Designing a minibinder against a nuclear transport factor 2 family protein

Target, from Nocardiopsis alba: MVVRMNGETAASAVAGFISIWNERDPKARRAAGERVLAPNVVYVDPEISAEGLAAFDAYVDTWQRSFPGMNFHFKEVRAHHDLVHFEWGFGRPGGEVVAEGWDAMTLGDQGIARVYGFFA

Starting binder, 90 residues: MSRAFEEFEEALEKLRELGRKDRPLDPDEEDDLAAAVLQIKRSIRRIAAHSPELLDEVERRLRELAEESPNEGVRVALEFAIEMVRRLAR

Predicted structure:
């Protein structure tokens, strides 16, 4: 049964998702992914279509190694039914934002089921 | 030649400059690297969509630069870009 979202629940889901991208310890990152994402999560952005936790984690690892010291942050979370949309920024903490974008997510019984990312 | 390929070449030259630095990059240089990598990724997406016949040349240029760059951070970024080209060429 999908629980109907409110703004606080949606913000928590986004915070959990973003925390995966900002966690550089591989064990902690995989554990966060297991808590937040459905086992059969599908993650799609302009660069990749990844299915499952392992494929998603591998892509996050590659991104983190390419951008040492840089983290995501989020703002402007909106939600209705099981859909969540948020804006994100990317850059060094305390520094300039060097990339921005938006994600749409669907929430399922076992966690975040689908993520569709767009870059500005 | 497409505008996307011109953007790719511009970012590739920035990566070449950073790649010659046989030392860890400082924070300003890391920001420059990140900007160049993001431009490379944008240009690859546009090339894949509009001029996919150029992807083999893009991959060749990225591999060549990775082989000649002493800077490890730049090599890692180039490997990421190469993986993207291969995914989009499928």
């Amino acid at each position: 049964m999908v629980v109907r979202m409110n703004g606080e629940t949606a913000a928590s889901a986004v915070a959990g998702f973003i925390s995966i991208w900002n966690e550089r310890d591989p064990k902690a990152r995989r554990a966060a992914g297991e808590r937040v994402l459905a086992p059969n999560v599908v993650y799609v952005d302009p660069e990749i279509s990844a299915e499952g936790l392992a494929a998603f984690d591998a892509y996050v690892d590659t991104w983190q190694r390419s951008f040492p010291g840089m983290n995501f942050h989020f703002k402007e979370v909106r939600a209705h039914h099981d859909l969540v949309h948020f804006e994100w920024g990317f850059g060094r903490p305390g520094g300039e934002v060097v990339a921005e974008g938006w994600d749409a997510m669907t929430l399922g019984d076992q966690g975040i089921a689908r993520v569709y990312g767009f870059f500005a | 030649m497409s505008r996307a390929f011109e953007e790719f070449e511009e970012a590739l030259e920035k990566l070449r400059e950073l790649g010659r630095k046989d030392r860890p990059l400082d924070p300003d240089e890391e920001d420059d690297l990140a900007a160049a990598v993001l431009q490379i990724k944008r240009s690859i997406r546009r090339i894949a969509a509009h001029s996919p016949e150029l992807l083999d040349e893009v991959e060749r240029r990225l591999r060549e630069l990775a082989e000649e760059s002493p800077n490890e951070g730049v090599r890692v970024a180039l490997e990421f870009a190469i993986e993207m080209v291969r995914r989009l060429a499928r």

The target site includes a helical stretch (T62, W63, R65, S66), strand residues (I48, V98, A99, F119) and loop residues (P46, E47, F67, P68, M70, R92, E96). Binder helix 2 lays A34, V37 and L38 against target F67. On either side are salt bridges, from binder E30 and D31 to target R92 and from binder K41 and R45 to target E47. Binder helix 4 contributes V76, F80, M84 and R87.

All structures and effects on binding described here are computed rather than measured. Each candidate makes substitutions in the current lead, the best binder so far, and is compared with it.

Problem: How does A34K + R45K fare against the starting design?

Solution: It comes out far behind in the prediction. On helix 2, A34 sits against target F67 and M70, while R45 touches target P46 and F119 and pairs with E47. The candidate cannot be placed reliably. Lysine may be too long and charged for alanine's nonpolar seat, but either substitution could be responsible.

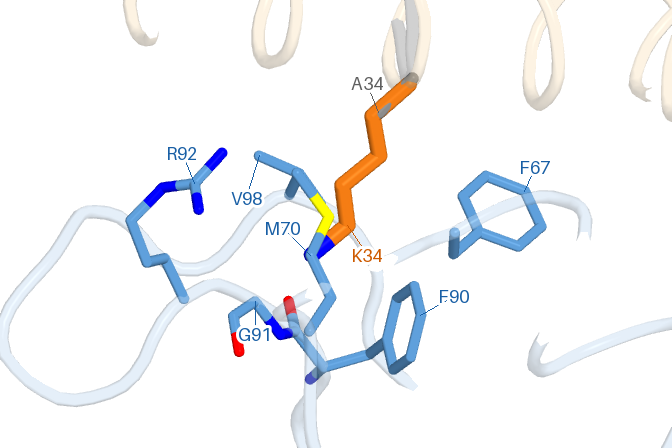
A34K overlaid on the earlier pose near target F67 and M70, with the old side chain gray, the new one orange and target residues blue. Dashes in these pictures mark polar contacts in a single prediction; the text follows the consensus of the predictions, so the two can differ.

Problem: What does E30P + F80M do?

Solution: The pair is predicted to be deleterious. P30 gives up the salt bridge to target R92, and proline may also disturb helix 2. On helix 4, M80 reaches target Y59 and W63 as well as F80's partner T62, but the wider contact brings no net gain.

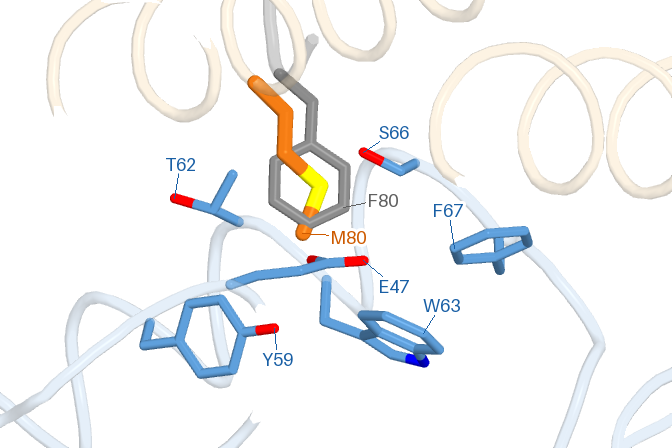
F80M beside target Y59, T62 and W63.

Problem: What follows from F80W + E83I, both on helix 4?

Solution: Predicted affinity is much lower. W80 keeps target T62 and adds Y59, while I83 loses glutamate's faint contact with T62. Binder R87 also loses its hydrogen bond to the target E47 backbone, suggesting that the substitutions shift how the helix sits.

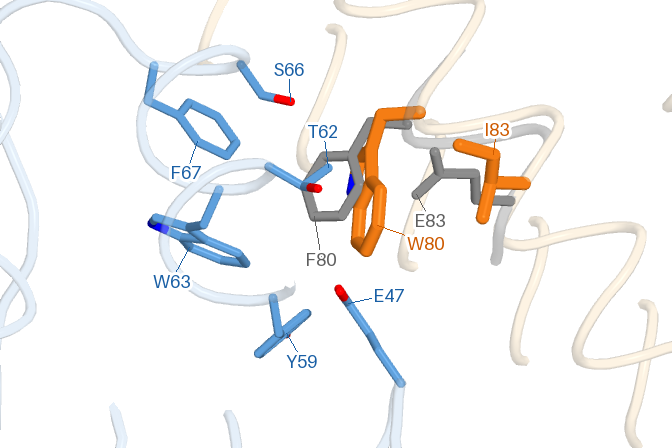
F80W + E83I with target Y59, T62 and W63.

Problem: How does K41S + F80N compare?

Solution: It falls far behind in the prediction. N80 gains hydrogen bonds to target S66 and the T62 backbone. On helix 2, S41 hydrogen-bonds to target E47 but lacks lysine's salt bridge and its packing against E47, W63 and F67. Losing that long, charged side chain plausibly outweighs the new bonds.

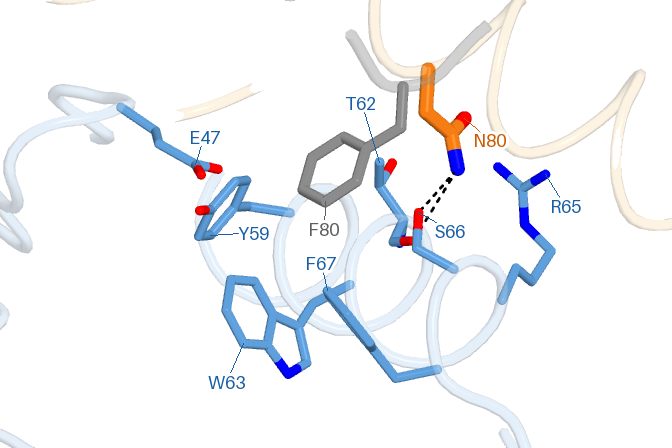
F80N next to target T62 and S66.

Problem: What is the effect of A77E + R87Q on helix 4?

Solution: The predicted effect is strongly deleterious. Residue 77 only grazes target S66 in either form. Q87 loses arginine's hold on the target E47 backbone and I48, perhaps for lack of reach. On helix 2, the E30 salt bridge to target R92 and the L38 contact with target A99 also disappear.

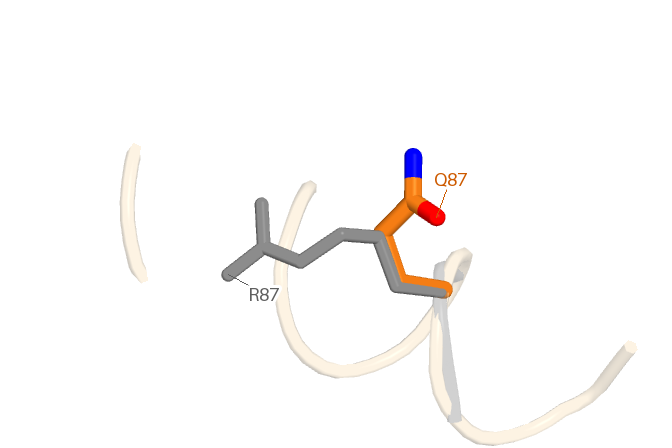
R87Q with the old binder overlaid on the new pose and no target residue near enough to draw.

Problem: Where does V37I + R45F stand?

Solution: It comes out far behind in the prediction. I37 rests on target F67 as valine does. F45 keeps target P46 but loses F119 and the E47 salt bridge, which an uncharged ring cannot form. Binder L38 gains target W63 and F90, while binder R87 leaves target I48. The missing charge pair is a likely contributor.

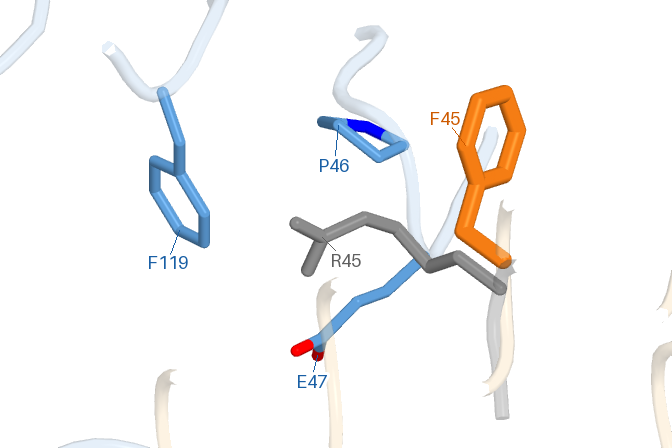
R45F among target P46, E47 and F119.

Problem: What happens with L38K + R87Y?

Solution: Predicted affinity is much lower, and no dependable binding arrangement emerges. In the current lead, L38 lies against nonpolar target F67, V98 and A99, where burying a charge would probably be costly. Replacing R87 also puts its bond to the target E47 backbone at risk.

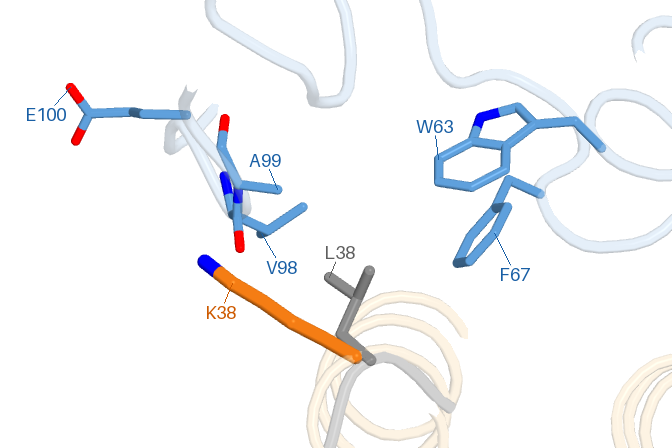
L38K overlaid on the earlier pose near target F67, V98 and A99.

Problem: How does E30L + A34D fare?

Solution: It is predicted to be strongly deleterious. Its placement is too uncertain to assign contacts. Leucine cannot keep E30's salt bridge to target R92, and aspartate would bring a charge against target F67 and M70, a plausible mismatch.

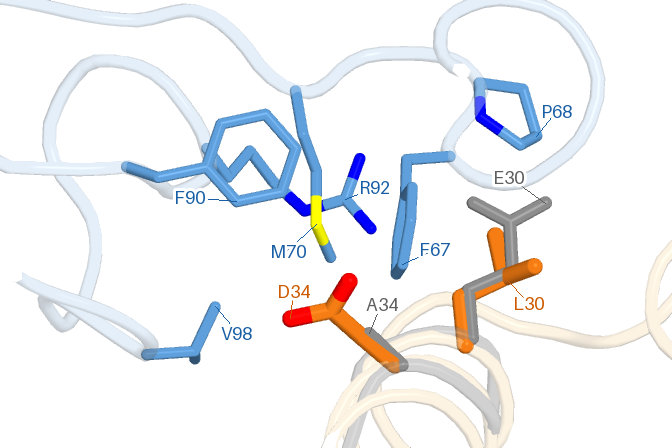
E30L + A34D overlaid on the earlier pose near target F67, M70 and R92.

Problem: What about E30Q + F80H?

Solution: This pair is predicted to be neutral, so the starting design remains the current lead. Q30 loses the salt bridge to target R92 and only brushes P68. H80 keeps the packing on target T62 and adds hydrogen bonds to its backbone and to S66. Gain and loss may cancel, or both may be small.

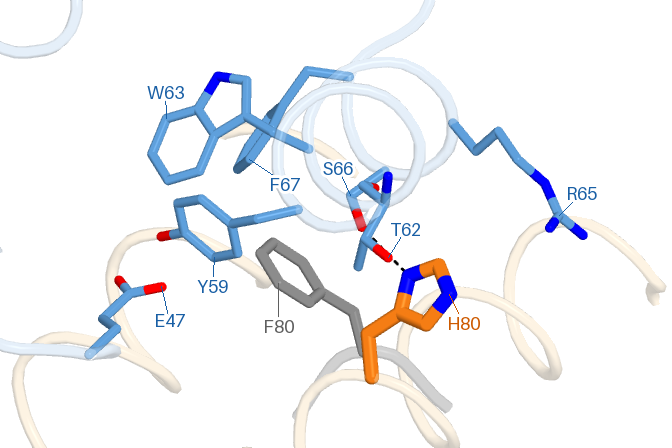
F80H beside target T62 and S66.

Problem: What results from L38F + R45E?

Solution: Predicted affinity is lower. F38 trades target F67 and V98 for W63, W88, F90 and F119 while keeping A99, and binder D31 and A34 pick up target V98. E45 retains only target P46 and replaces the E47 salt bridge with a like charge. Repulsion may offset any benefit from the aromatic packing.

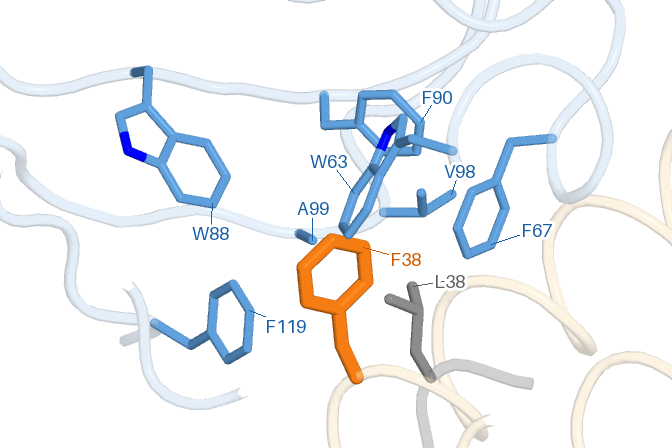
L38F among target W63, W88, F90, A99 and F119.

Problem: How does E30I + M84L compare?

Solution: It comes out far ahead in the prediction and becomes the current lead. I30 exchanges the salt bridge for glancing contacts with target P68, M70 and R92. On helix 4, L84 meets target E47 as methionine does, and elsewhere binder K41 loses target F67. These contacts do not explain so large a gain, though they show that the E30 salt bridge is dispensable.

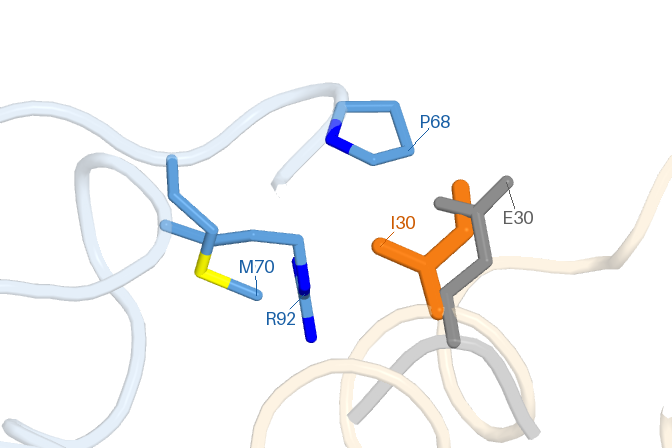
E30I near target P68, M70 and R92.

Problem: With I30 and L84 in place, what does F80H + L88A do?

Solution: It is predicted to be deleterious. In this lead, F80 spreads across target Y59, T62, W63, S66 and F67, whereas H80 keeps only T62. A88 loses a faint contact with target P46. Binder D31 and K41 gain some packing, while binder R45 and R87 lose some. The smaller footprint of helix 4 may account for the decline.

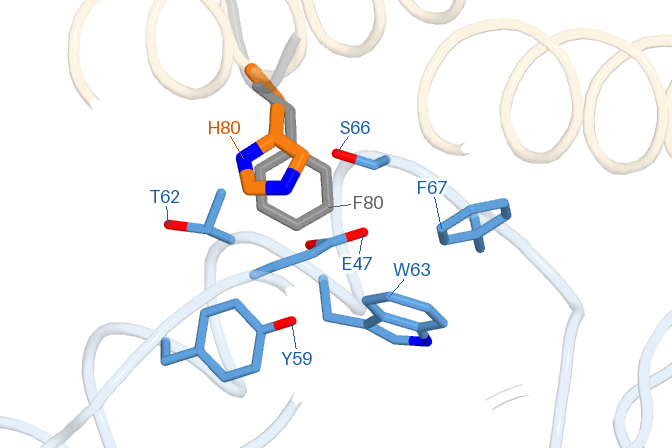
F80H with target Y59, T62, W63, S66 and F67.

Problem: What is the effect of A34V + L38V?

Solution: Predicted affinity is much lower, with no trustworthy model of the complex. Both original residues meet target F67. Valine adds bulk at 34, shortens the reach toward target V98 and A99 at 38, and is less suited to a helix. Nonpolar character alone appears insufficient here.

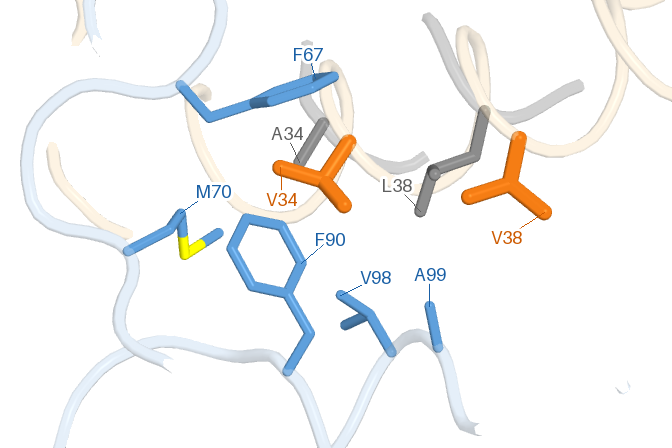
A34V + L38V with target F67, M70, V98 and A99.

Problem: Where does R45Y + L84Y stand?

Solution: The prediction puts it far behind. Y45 touches target P46 and E47 but loses F119 and the salt bridge. Y84 adds a hydrogen bond to the target E47 backbone. Binder L38 moves from target V98 and A99 to W63, and binder V76 leaves target R65, so the rings may reseat the interface.

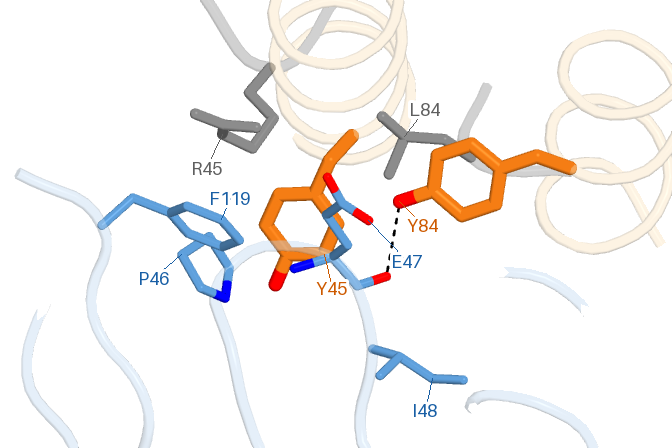
R45Y + L84Y around target P46, E47, I48 and F119.

Problem: What happens with E17Q + A35R?

Solution: The pair is predicted to be beneficial, and both substitutions carry forward. Position 17, on helix 1, has no lasting target contact in either form. A35 has none either, but R35 reaches from helix 2 to form a salt bridge with target E96 and lie against V98. Binder D31, L38 and K41 gain packing as F80 loses some. R35 is the likelier contributor, although it is not tested alone.

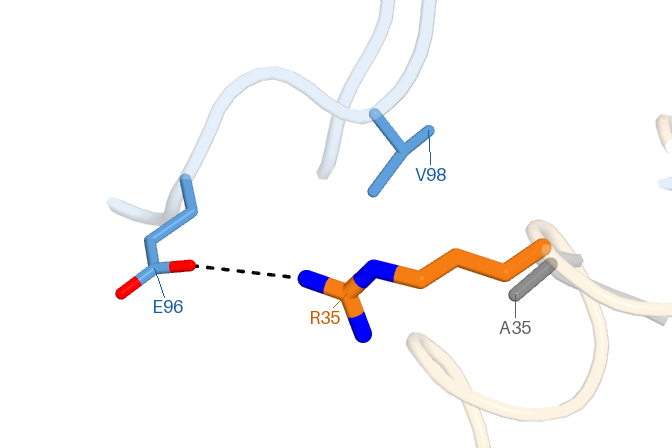
A35R beside target E96 and V98.

Problem: How does F80H + L84M fare against this new lead?

Solution: It comes out behind in the prediction. H80 keeps target T62 but loses R65, and M84 only skims target E47, where leucine packs. Binder L33 and R87 lose target P68 and I48, respectively. This fits a preference for leucine at 84 without isolating it.

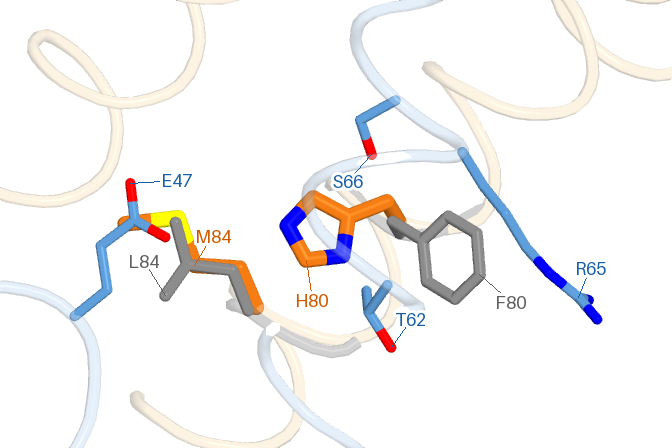
F80H + L84M with target E47, T62 and R65.

Problem: What follows from P27G + F80N?

Solution: Predicted affinity is about the same, and the current lead stays. Residue 27 on helix 2 hydrogen-bonds to target R92 through its backbone, which glycine preserves. N80 trades packing on target R65 for hydrogen bonds to S66 and the T62 backbone, while binder L38 loses target W63. Tolerance of N80 here hints that K41S is the costly half of the earlier pairing.

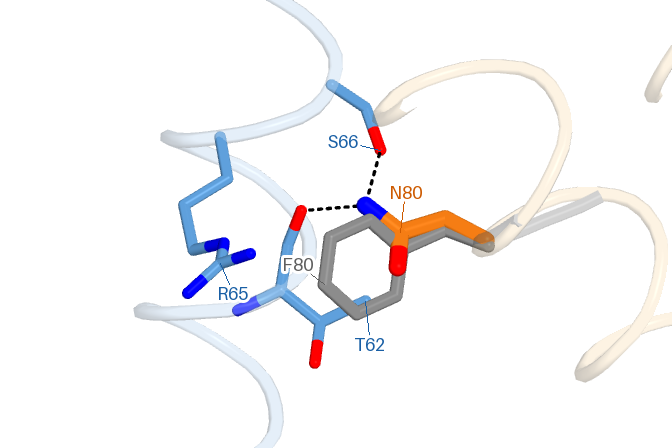
F80N near target T62, R65 and S66.

Problem: What does I30L + L33H do?

Solution: Predicted affinity is higher, and this candidate becomes the current lead. On helix 2, L30 keeps target R92 and adds P68, while H33 only brushes target S66 and P68, giving up leucine's packing on the latter. Binder K41 gains target W63, and binder A77 settles against target S66, suggesting a closer overall fit. The result also points to A34D as the likelier liability in E30L + A34D.

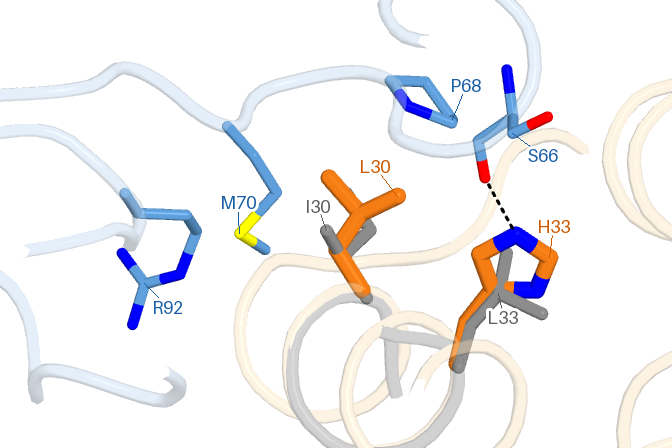
I30L + L33H with target S66, P68, M70 and R92.

This last candidate is the best overall. It carries E17Q + E30L + L33H + A35R + M84L and comes out far ahead of the start in the prediction, with a confidently modelled interface.

Final binder: MSRAFEEFEEALEKLRQLGRKDRPLDPDELDDHARAVLQIKRSIRRIAAHSPELLDEVERRLRELAEESPNEGVRVALEFAIELVRRLAR

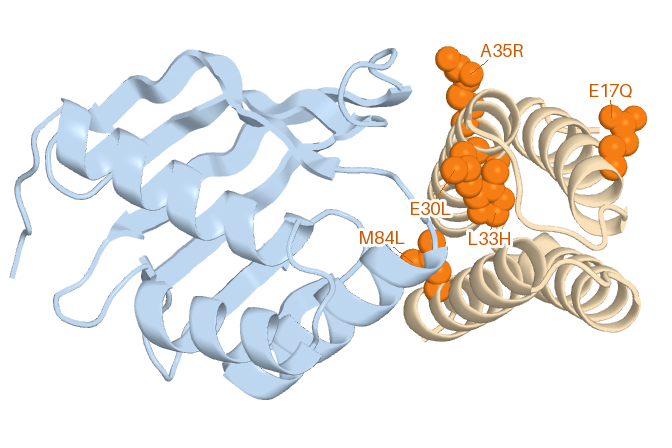
The whole final complex, with the target pale blue, the binder pale orange and side chains that differ from the start shown as orange spheres.

The predictions favor a nonpolar center on binder helix 2, with a small A34 against target F67 and M70, V37 on target F67, and L38 reaching target W63, F67, V98 and A99. Around it they favor complementary charges: binder K41 and R45 for target E47, binder R35 for target E96, and binder D31 for target R92. At binder position 30, the leading designs use isoleucine or leucine and forgo a salt bridge.

On binder helix 4, they favor L84 against target E47 and a long R87 reaching that residue's backbone and target I48. Binder position 80 keeps phenylalanine against target T62, although hydrogen-bonding histidine or asparagine is tolerated in some combinations.

Because substitutions come in pairs, these individual preferences are inferences. Taken together, the predictions argue against bulk or charge at binder position 34, lysine or valine at 38, and removing the long, positively charged side chains at 41, 45 and 87.